Target, the C-terminal domain of a NatK-like sensor histidine kinase from Oscillospiraceae: MSGNNIIDAVINCKAAEAETLSIPFQYSVELPHPIEIDQVDICAILSNQIDNAFEASQQLSDTTKRNVSVKIWVKNDSTLFFRVENYVDADPLISNPNLQTTKADSQELHGLGLQNIADTAKKYGGALRSSYQDHYFVSTAFVCLNPF

Starting nanobody, the binder: EVQLVESGGGLVQPGGSLRLSCAASGRPLSDYVMAWFRQAPGQEREFVAGISKKGYVTLYADSVRGRFTNSRDNSKNTLYLQMNSLRAEDTAVYYCAASEDSGLLGIYYERVKAYWGQGTLVTVSS

Backbone model:
Amino acid sequence: MSGNNIIDAVINCKAAEAETLSIPFQYSVELPHPIEIDQVDICAILSNQIDNAFEASQQLSDTTKRNVSVKIWVKNDSTLFFRVENYVDADPLISNPNLQTTKADSQELHGLGLQNIADTAKKYGGALRSSYQDHYFVSTAFVCLNPF
Amino acid sequence: EVQLVESGGGLVQPGGSLRLSCAASGRPLSDYVMAWFRQAPGQEREFVAGISKKGYVTLYADSVRGRFTNSRDNSKNTLYLQMNSLRAEDTAVYYCAASEDSGLLGIYYERVKAYWGQGTLVTVSS
């Protein structure tokens, strides 16, 4: 089974969770071909990105602002991208410029989720990038697909 | 069991807007994951948009993302598709579909039993 099956399984699981948590959640997957990447590594990237977005959304005081979106695509048949966006009240990069966790001193969620994403992407020559734009925190992970 | 009737189709110029409705009867719409599909003449039916039972989860075909909005009003037993910035390639018969499955990917891949409406024609004339 290709990475498409595990990506679908993760999306289904997180969509059910979003429905239970009452978090608006939309997604798209644009995979032109089956992809070859370790299924555990897909979970380590995508599940952790989405879990972080759900945690942040649950901490919003105005629940009507909750909004999470996921886009997964391949660029140039060589690079797989995972982008997860969530609404935030303020730029988390201002309060935590070295954002390896969503909460400084948070003992409930330490930097392990973000570090796991970054470490897993690095195994495939990729990285994790974070940015903020107009009340949205954007987490983008990418991995290189073309092995020998 | 559930009966679905689409309405709101018609002729519109490129760049225009239409709002489709899908009225359900026989069963509450809240029991179903809902989707819109479309079929142009000579083409296979394709997925357009899906929405979860409570409405929190949505999935859009890439060709319509940002232009179409799928929504539901369970109190009115009605599914809606707001179509903006219409293009000639949006011309098709639009169908609503309902599934008892708990997720959107089953109806997206057409891997689950679904109940279908009779369709409403949308023509985008250049």

The site combined a target helix, running through Asp8, Ala15 and Glu19, with a loop at Ser22 to Pro24 and a strand from Phe25 to Glu30. The binder's CDR2 paired with that strand, backbone to backbone, while CDR3 reached the helix. Numbering is sequential along each chain rather than by an antibody scheme.

Every structure and outcome here was computed, and none was measured in a lab. Each variant was built on and compared with the best design so far, called the template.

The first replacement, L59Y, changed a CDR2 leucine that rested on the target's Tyr27. As far as binding goes, it was predicted to be detrimental. The tyrosine kept that contact and reached the target's Ser28, so touching more surface did not in itself help.

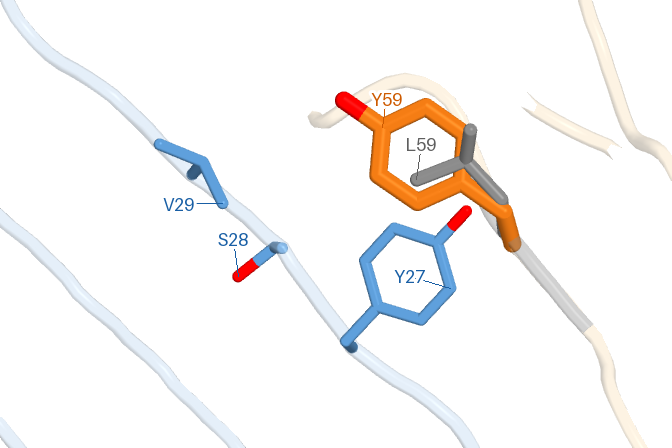
L59Y near the target's Tyr27, Ser28 and Val29, with the old side chain gray, the new one orange and target residues blue. Here and below, any dashes link polar atoms that lie close in one sampled model; the discussion ignores those that don't recur across predictions.

S52I and Y56H came together in CDR2. Ser52 had hydrogen-bonded to the target's Glu19, while Tyr56 lay against Glu19 and the loop and paired its backbone with Phe25. Predicted binding went down sharply, and no reliable pose emerged. Isoleucine has no hydroxyl to offer a carboxylate, a plausible cost, though histidine may have contributed.

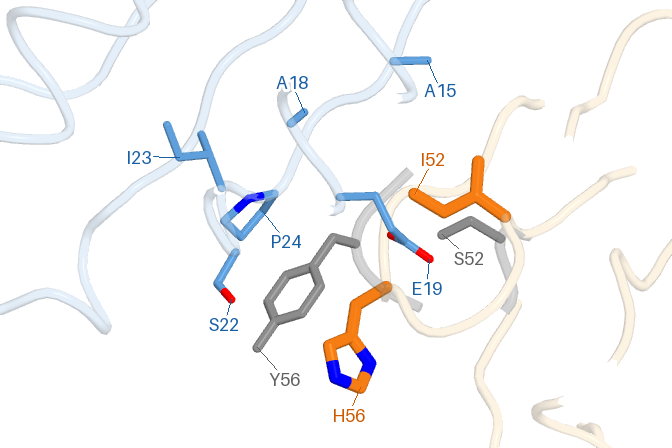
S52I and Y56H beside the target's Glu19 and Ser22 to Pro24.

Y56D replaced the same tyrosine alone. Expected affinity fell steeply, and the binder could not be placed with confidence. Aspartate would put a negative charge beside the target's Glu19, which probably repelled it.

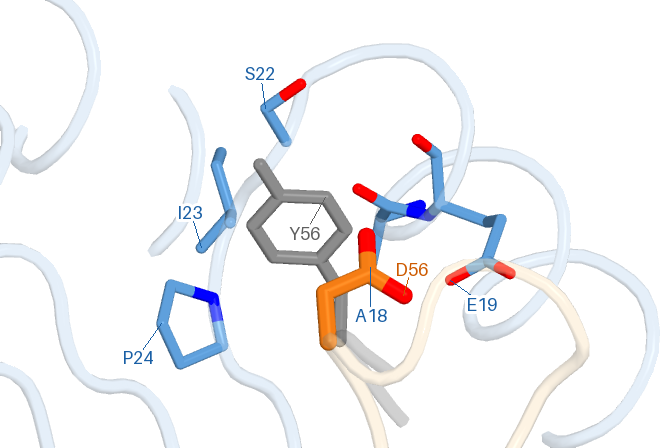
Y56D beside the target's Glu19 and Ser22 to Pro24.

Y56H, T58I and L59F altered CDR2's loop contact, Thr58's backbone pairing with the target's Phe25 and Tyr27, and Leu59's contact with Tyr27. For modelled binding, the combination was highly detrimental. The pose became uncertain, and no single replacement could be blamed.

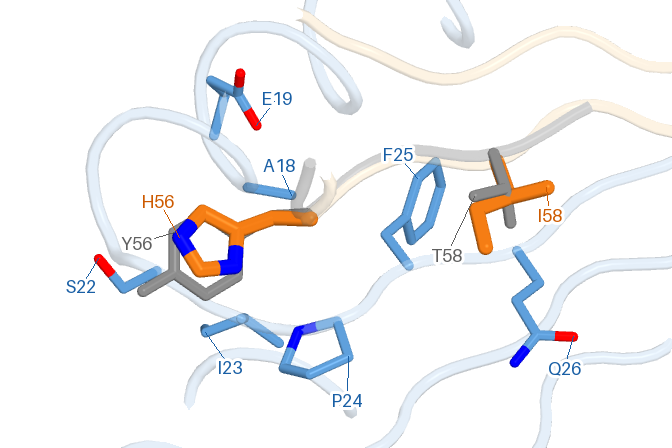
Y56H and T58I near the target's Glu19, Pro24, Phe25 and Gln26.

Y108K replaced a CDR3 tyrosine that had no consistent contact with the target. Predicted binding went up, and this variant became the template. The lysine only grazed the target's Val29, but the binder's Leu105 now reached Ile11 on the helix. CDR3 may have settled better, or the positive charge may have suited a site with several acidic residues.

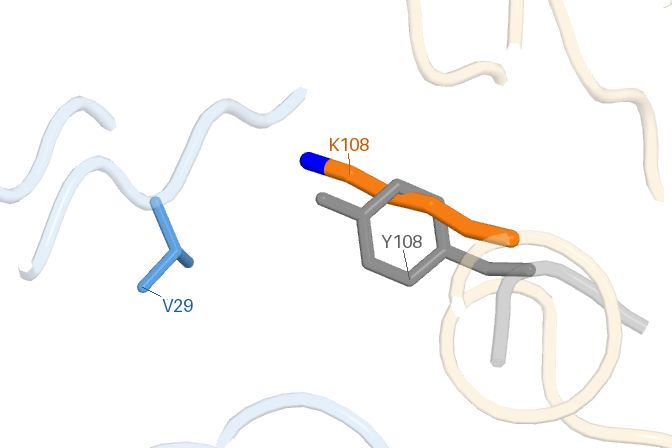
Y108K beside the target's Val29.

S52Y and R111N changed the serine bonded to the target's Glu19 and a CDR3 arginine that, in this template, formed a salt bridge with the target's Asp8. Computed affinity dropped heavily, with no dependable pose. Tyrosine may have been too bulky for the serine's place, and neutral asparagine cannot form a salt bridge.

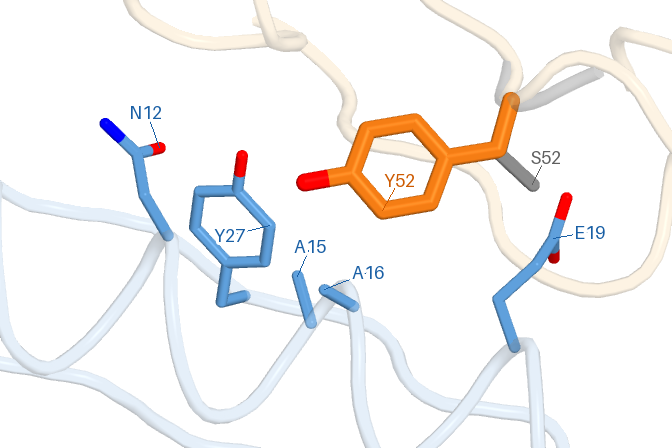
S52Y near the target's Ala15, Glu19 and Tyr27.

V57L enlarged a CDR2 valine nestled among the target's Ala15, Phe25 and Tyr27. The predicted effect on binding was severely detrimental, and the binder found no convincing placement. Both side chains are hydrophobic, so shape was the likely problem: the space between helix and strand seemed to fit valine closely, and valine's branching near the backbone also suits a strand.

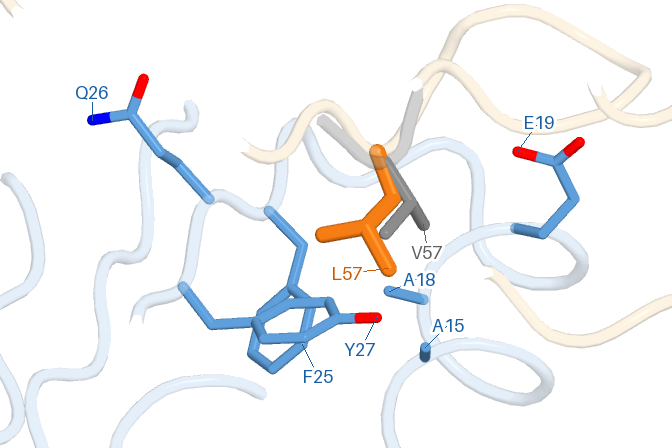
V57L among the target's Ala15, Phe25 and Tyr27.

L59Y was next paired with L105M. Leu59 had touched the target's Tyr27, and Leu105 in CDR3 had covered Asp8, Ile11 and Tyr27. Modelled binding went far down, leaving the pose unresolved. L59Y alone had cost less, hinting that flexible methionine added harm, although that earlier comparison used a different template.

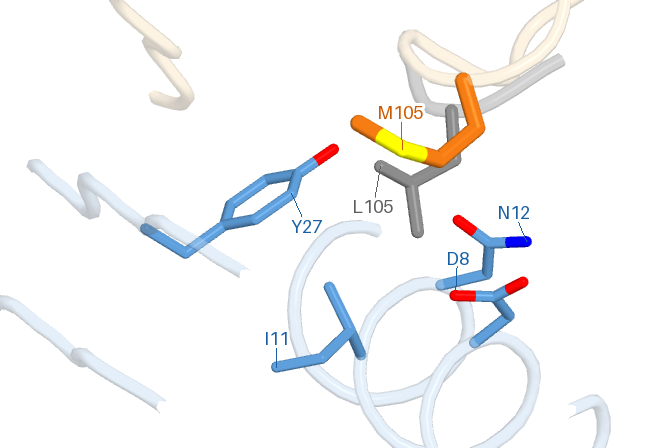
L105M near the target's Asp8, Ile11, Asn12 and Tyr27.

Y56V shortened the side chain lying along the target's Glu19 and loop. Expected affinity fell. Valine kept the backbone pairing with Phe25 but no longer reached Pro24. The binder's Tyr60 gained a backbone bond to Tyr27, and its Arg65 a hydrogen bond to Ser69, while its Lys53 let go of Glu19 and its Leu105 of Ile11. The losses apparently outweighed the gains.

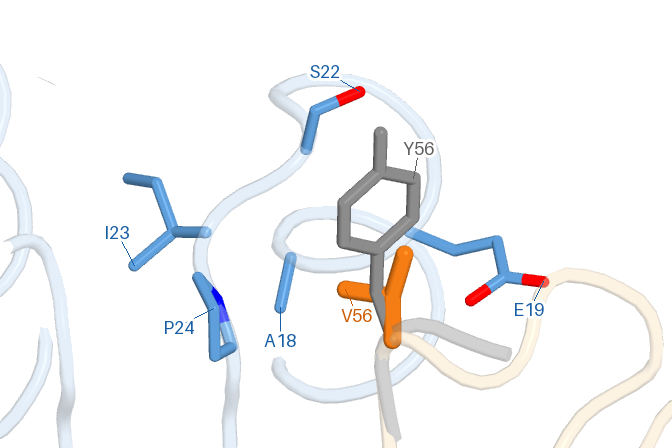
Y56V beside the target's Glu19 and Ser22 to Pro24.

V33S, K54G and V57L followed. Val33 in CDR1 had no regular target contact, Lys54 in CDR2 leaned on the target's Glu19 and bonded to it through its backbone, and Val57 sat between helix and strand. The set was predicted to be very detrimental to binding and gave no trustworthy pose. V57L had done as much alone, so little could be learned about its companions.

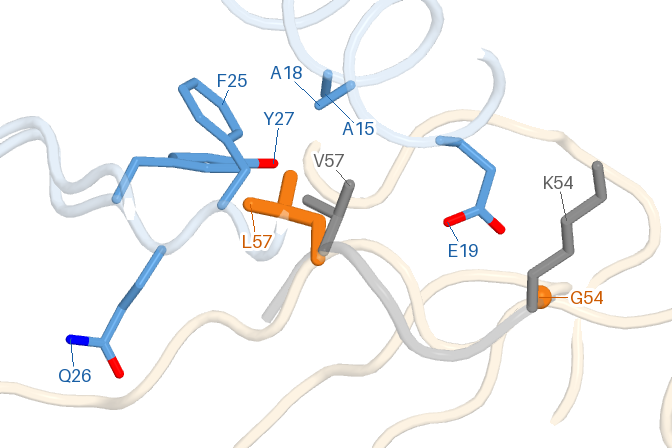
V57L and K54G near the target's Ala15, Glu19, Phe25 and Tyr27.

K54G, Y56F and E100D changed two CDR2 residues touching the target's Glu19, plus a CDR3 glutamate without lasting contact. Computed binding went down markedly, and the docking was uncertain. Glycine might have loosened the turn around Glu19, but its effect was not isolated.

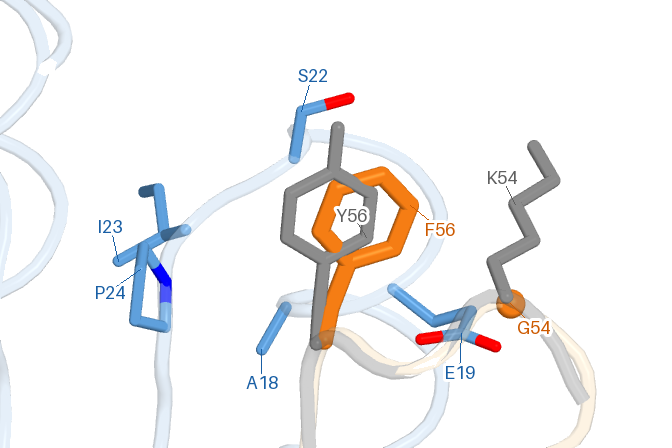
Y56F and K54G beside the target's Glu19 and Ser22 to Pro24.

S52T, G103V and R111G altered the serine bonded to the target's Glu19, a CDR3 glycine brushing Asn12, and the arginine paired with Asp8. Predicted affinity was much lower. Threonine kept the hydrogen bond and valine still skimmed Asn12, but the salt bridge vanished and the binder's Leu105 left Ile11. A weakened CDR3 hold on the helix was one plausible cause.

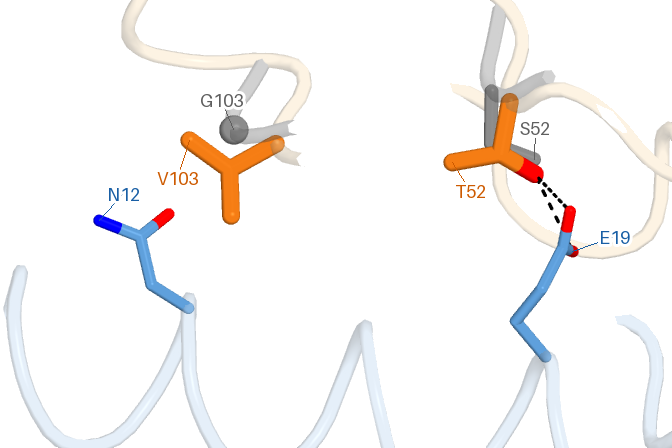
S52T and G103V near the target's Asn12 and Glu19.

Y56T, L104E and L105Y replaced CDR2's loop-facing tyrosine and both CDR3 leucines that lay on the target's Tyr27, with Leu105 also touching Asp8 and Ile11. For binding, the prediction was strongly detrimental, with no credible pose. A charge and a bulkier ring probably suited this hydrophobic patch poorly, though the three effects could not be separated.

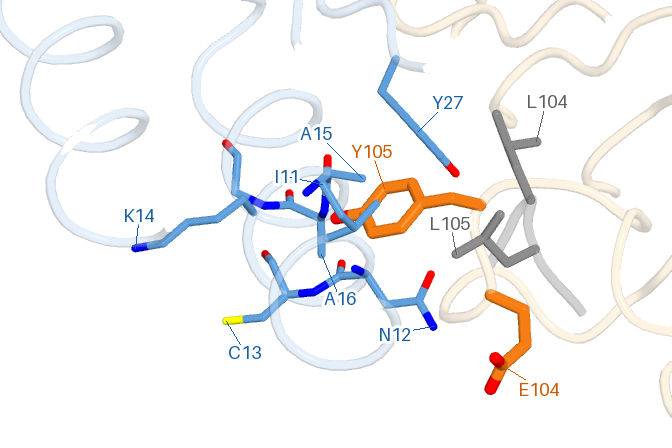
L104E and L105Y near the target's Ile11 to Glu17 and Tyr27.

Y56V returned with G103S, changing the tyrosine on the target's loop and the glycine at the edge of its Asn12. Predicted binding went up, making this the template. Val56 touched Glu19 and Ser22. The binder's Tyr60 and Arg65 gained the same bonds as with Y56V alone and Lys53 again lost its bond, but Leu105 kept Ile11. The binder's Asp62 also traded an unfavorable approach to the target's Glu30 for a salt bridge with Lys71.

Because Y56V alone had lost against the same template, G103S made the difference in this pairing. Serine still only brushed Asn12, so its own contacts did not explain why. It may have steadied CDR3.

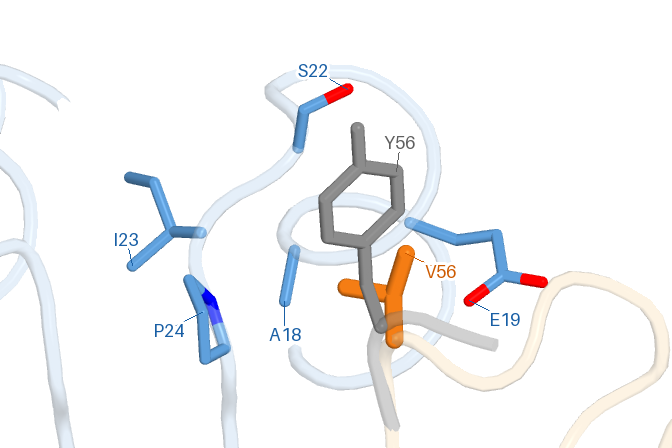
Y56V beside the target's Glu19 and Ser22 to Pro24.

V33T, T58V and E110R changed the threonine whose backbone paired with the target's Phe25 and Tyr27, along with CDR1 and CDR3 residues that had no stable target contact. Expected affinity rose, and all three were carried forward. Val58 kept the pairing, while Thr33 and Arg110 still made no steady contact. Valine's preference for strands or the added positive charge might have helped, but the contacts offered no explanation.

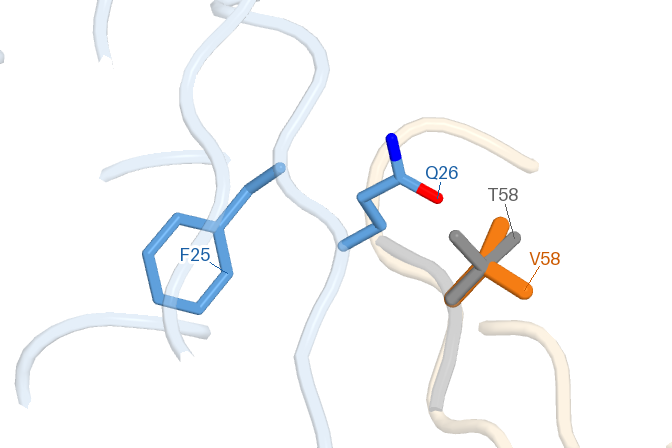
T58V beside the target's Phe25 and Gln26.

That variant was the best overall, with a confidently modelled interface and far better predicted binding than the start. It carried V33T, Y56V, T58V, G103S, Y108K and E110R.

Final sequence: EVQLVESGGGLVQPGGSLRLSCAASGRPLSDYTMAWFRQAPGQEREFVAGISKKGVVVLYADSVRGRFTNSRDNSKNTLYLQMNSLRAEDTAVYYCAASEDSSLLGIKYRRVKAYWGQGTLVTVSS

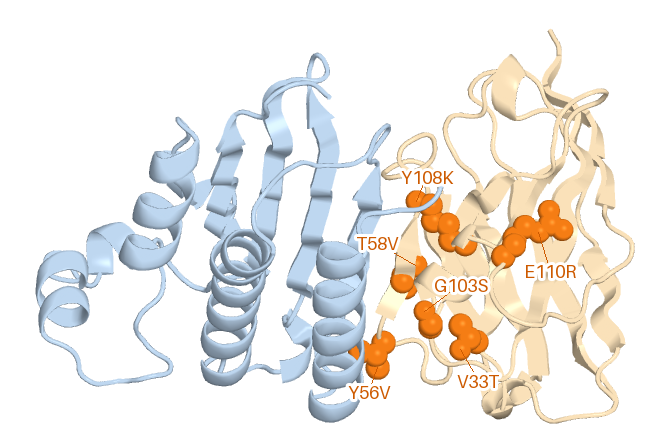
The final complex, with the target pale blue, the binder pale orange and side chains that differ from the start as orange spheres.

The predictions favored a binder that pairs its backbone with the target's Phe25 and Tyr27 through positions 56, 58 and 60, with compact valine at 57 between helix and strand. They favored a small hydroxyl at binder position 52 and lysine at 54 against the target's Glu19, and leucines at 59, 104 and 105 around its Tyr27. Valine at 56 was favored only in designs with serine at 103.

At the edges of the final model, the binder's Asp62 paired with the target's Lys71, Arg65 bonded to Ser28, Ser69 and Val70, Lys108 reached the backbone of Val29, and Tyr109 lay on Met1 to Gly3.

The clearest things to avoid, by these predictions, were an acid at binder position 56, leucine at 57 and tyrosine at 59. Bulk at 52, changes to the CDR3 leucines and loss of Arg111 also fared badly, but only in combinations, so those warnings were less certain.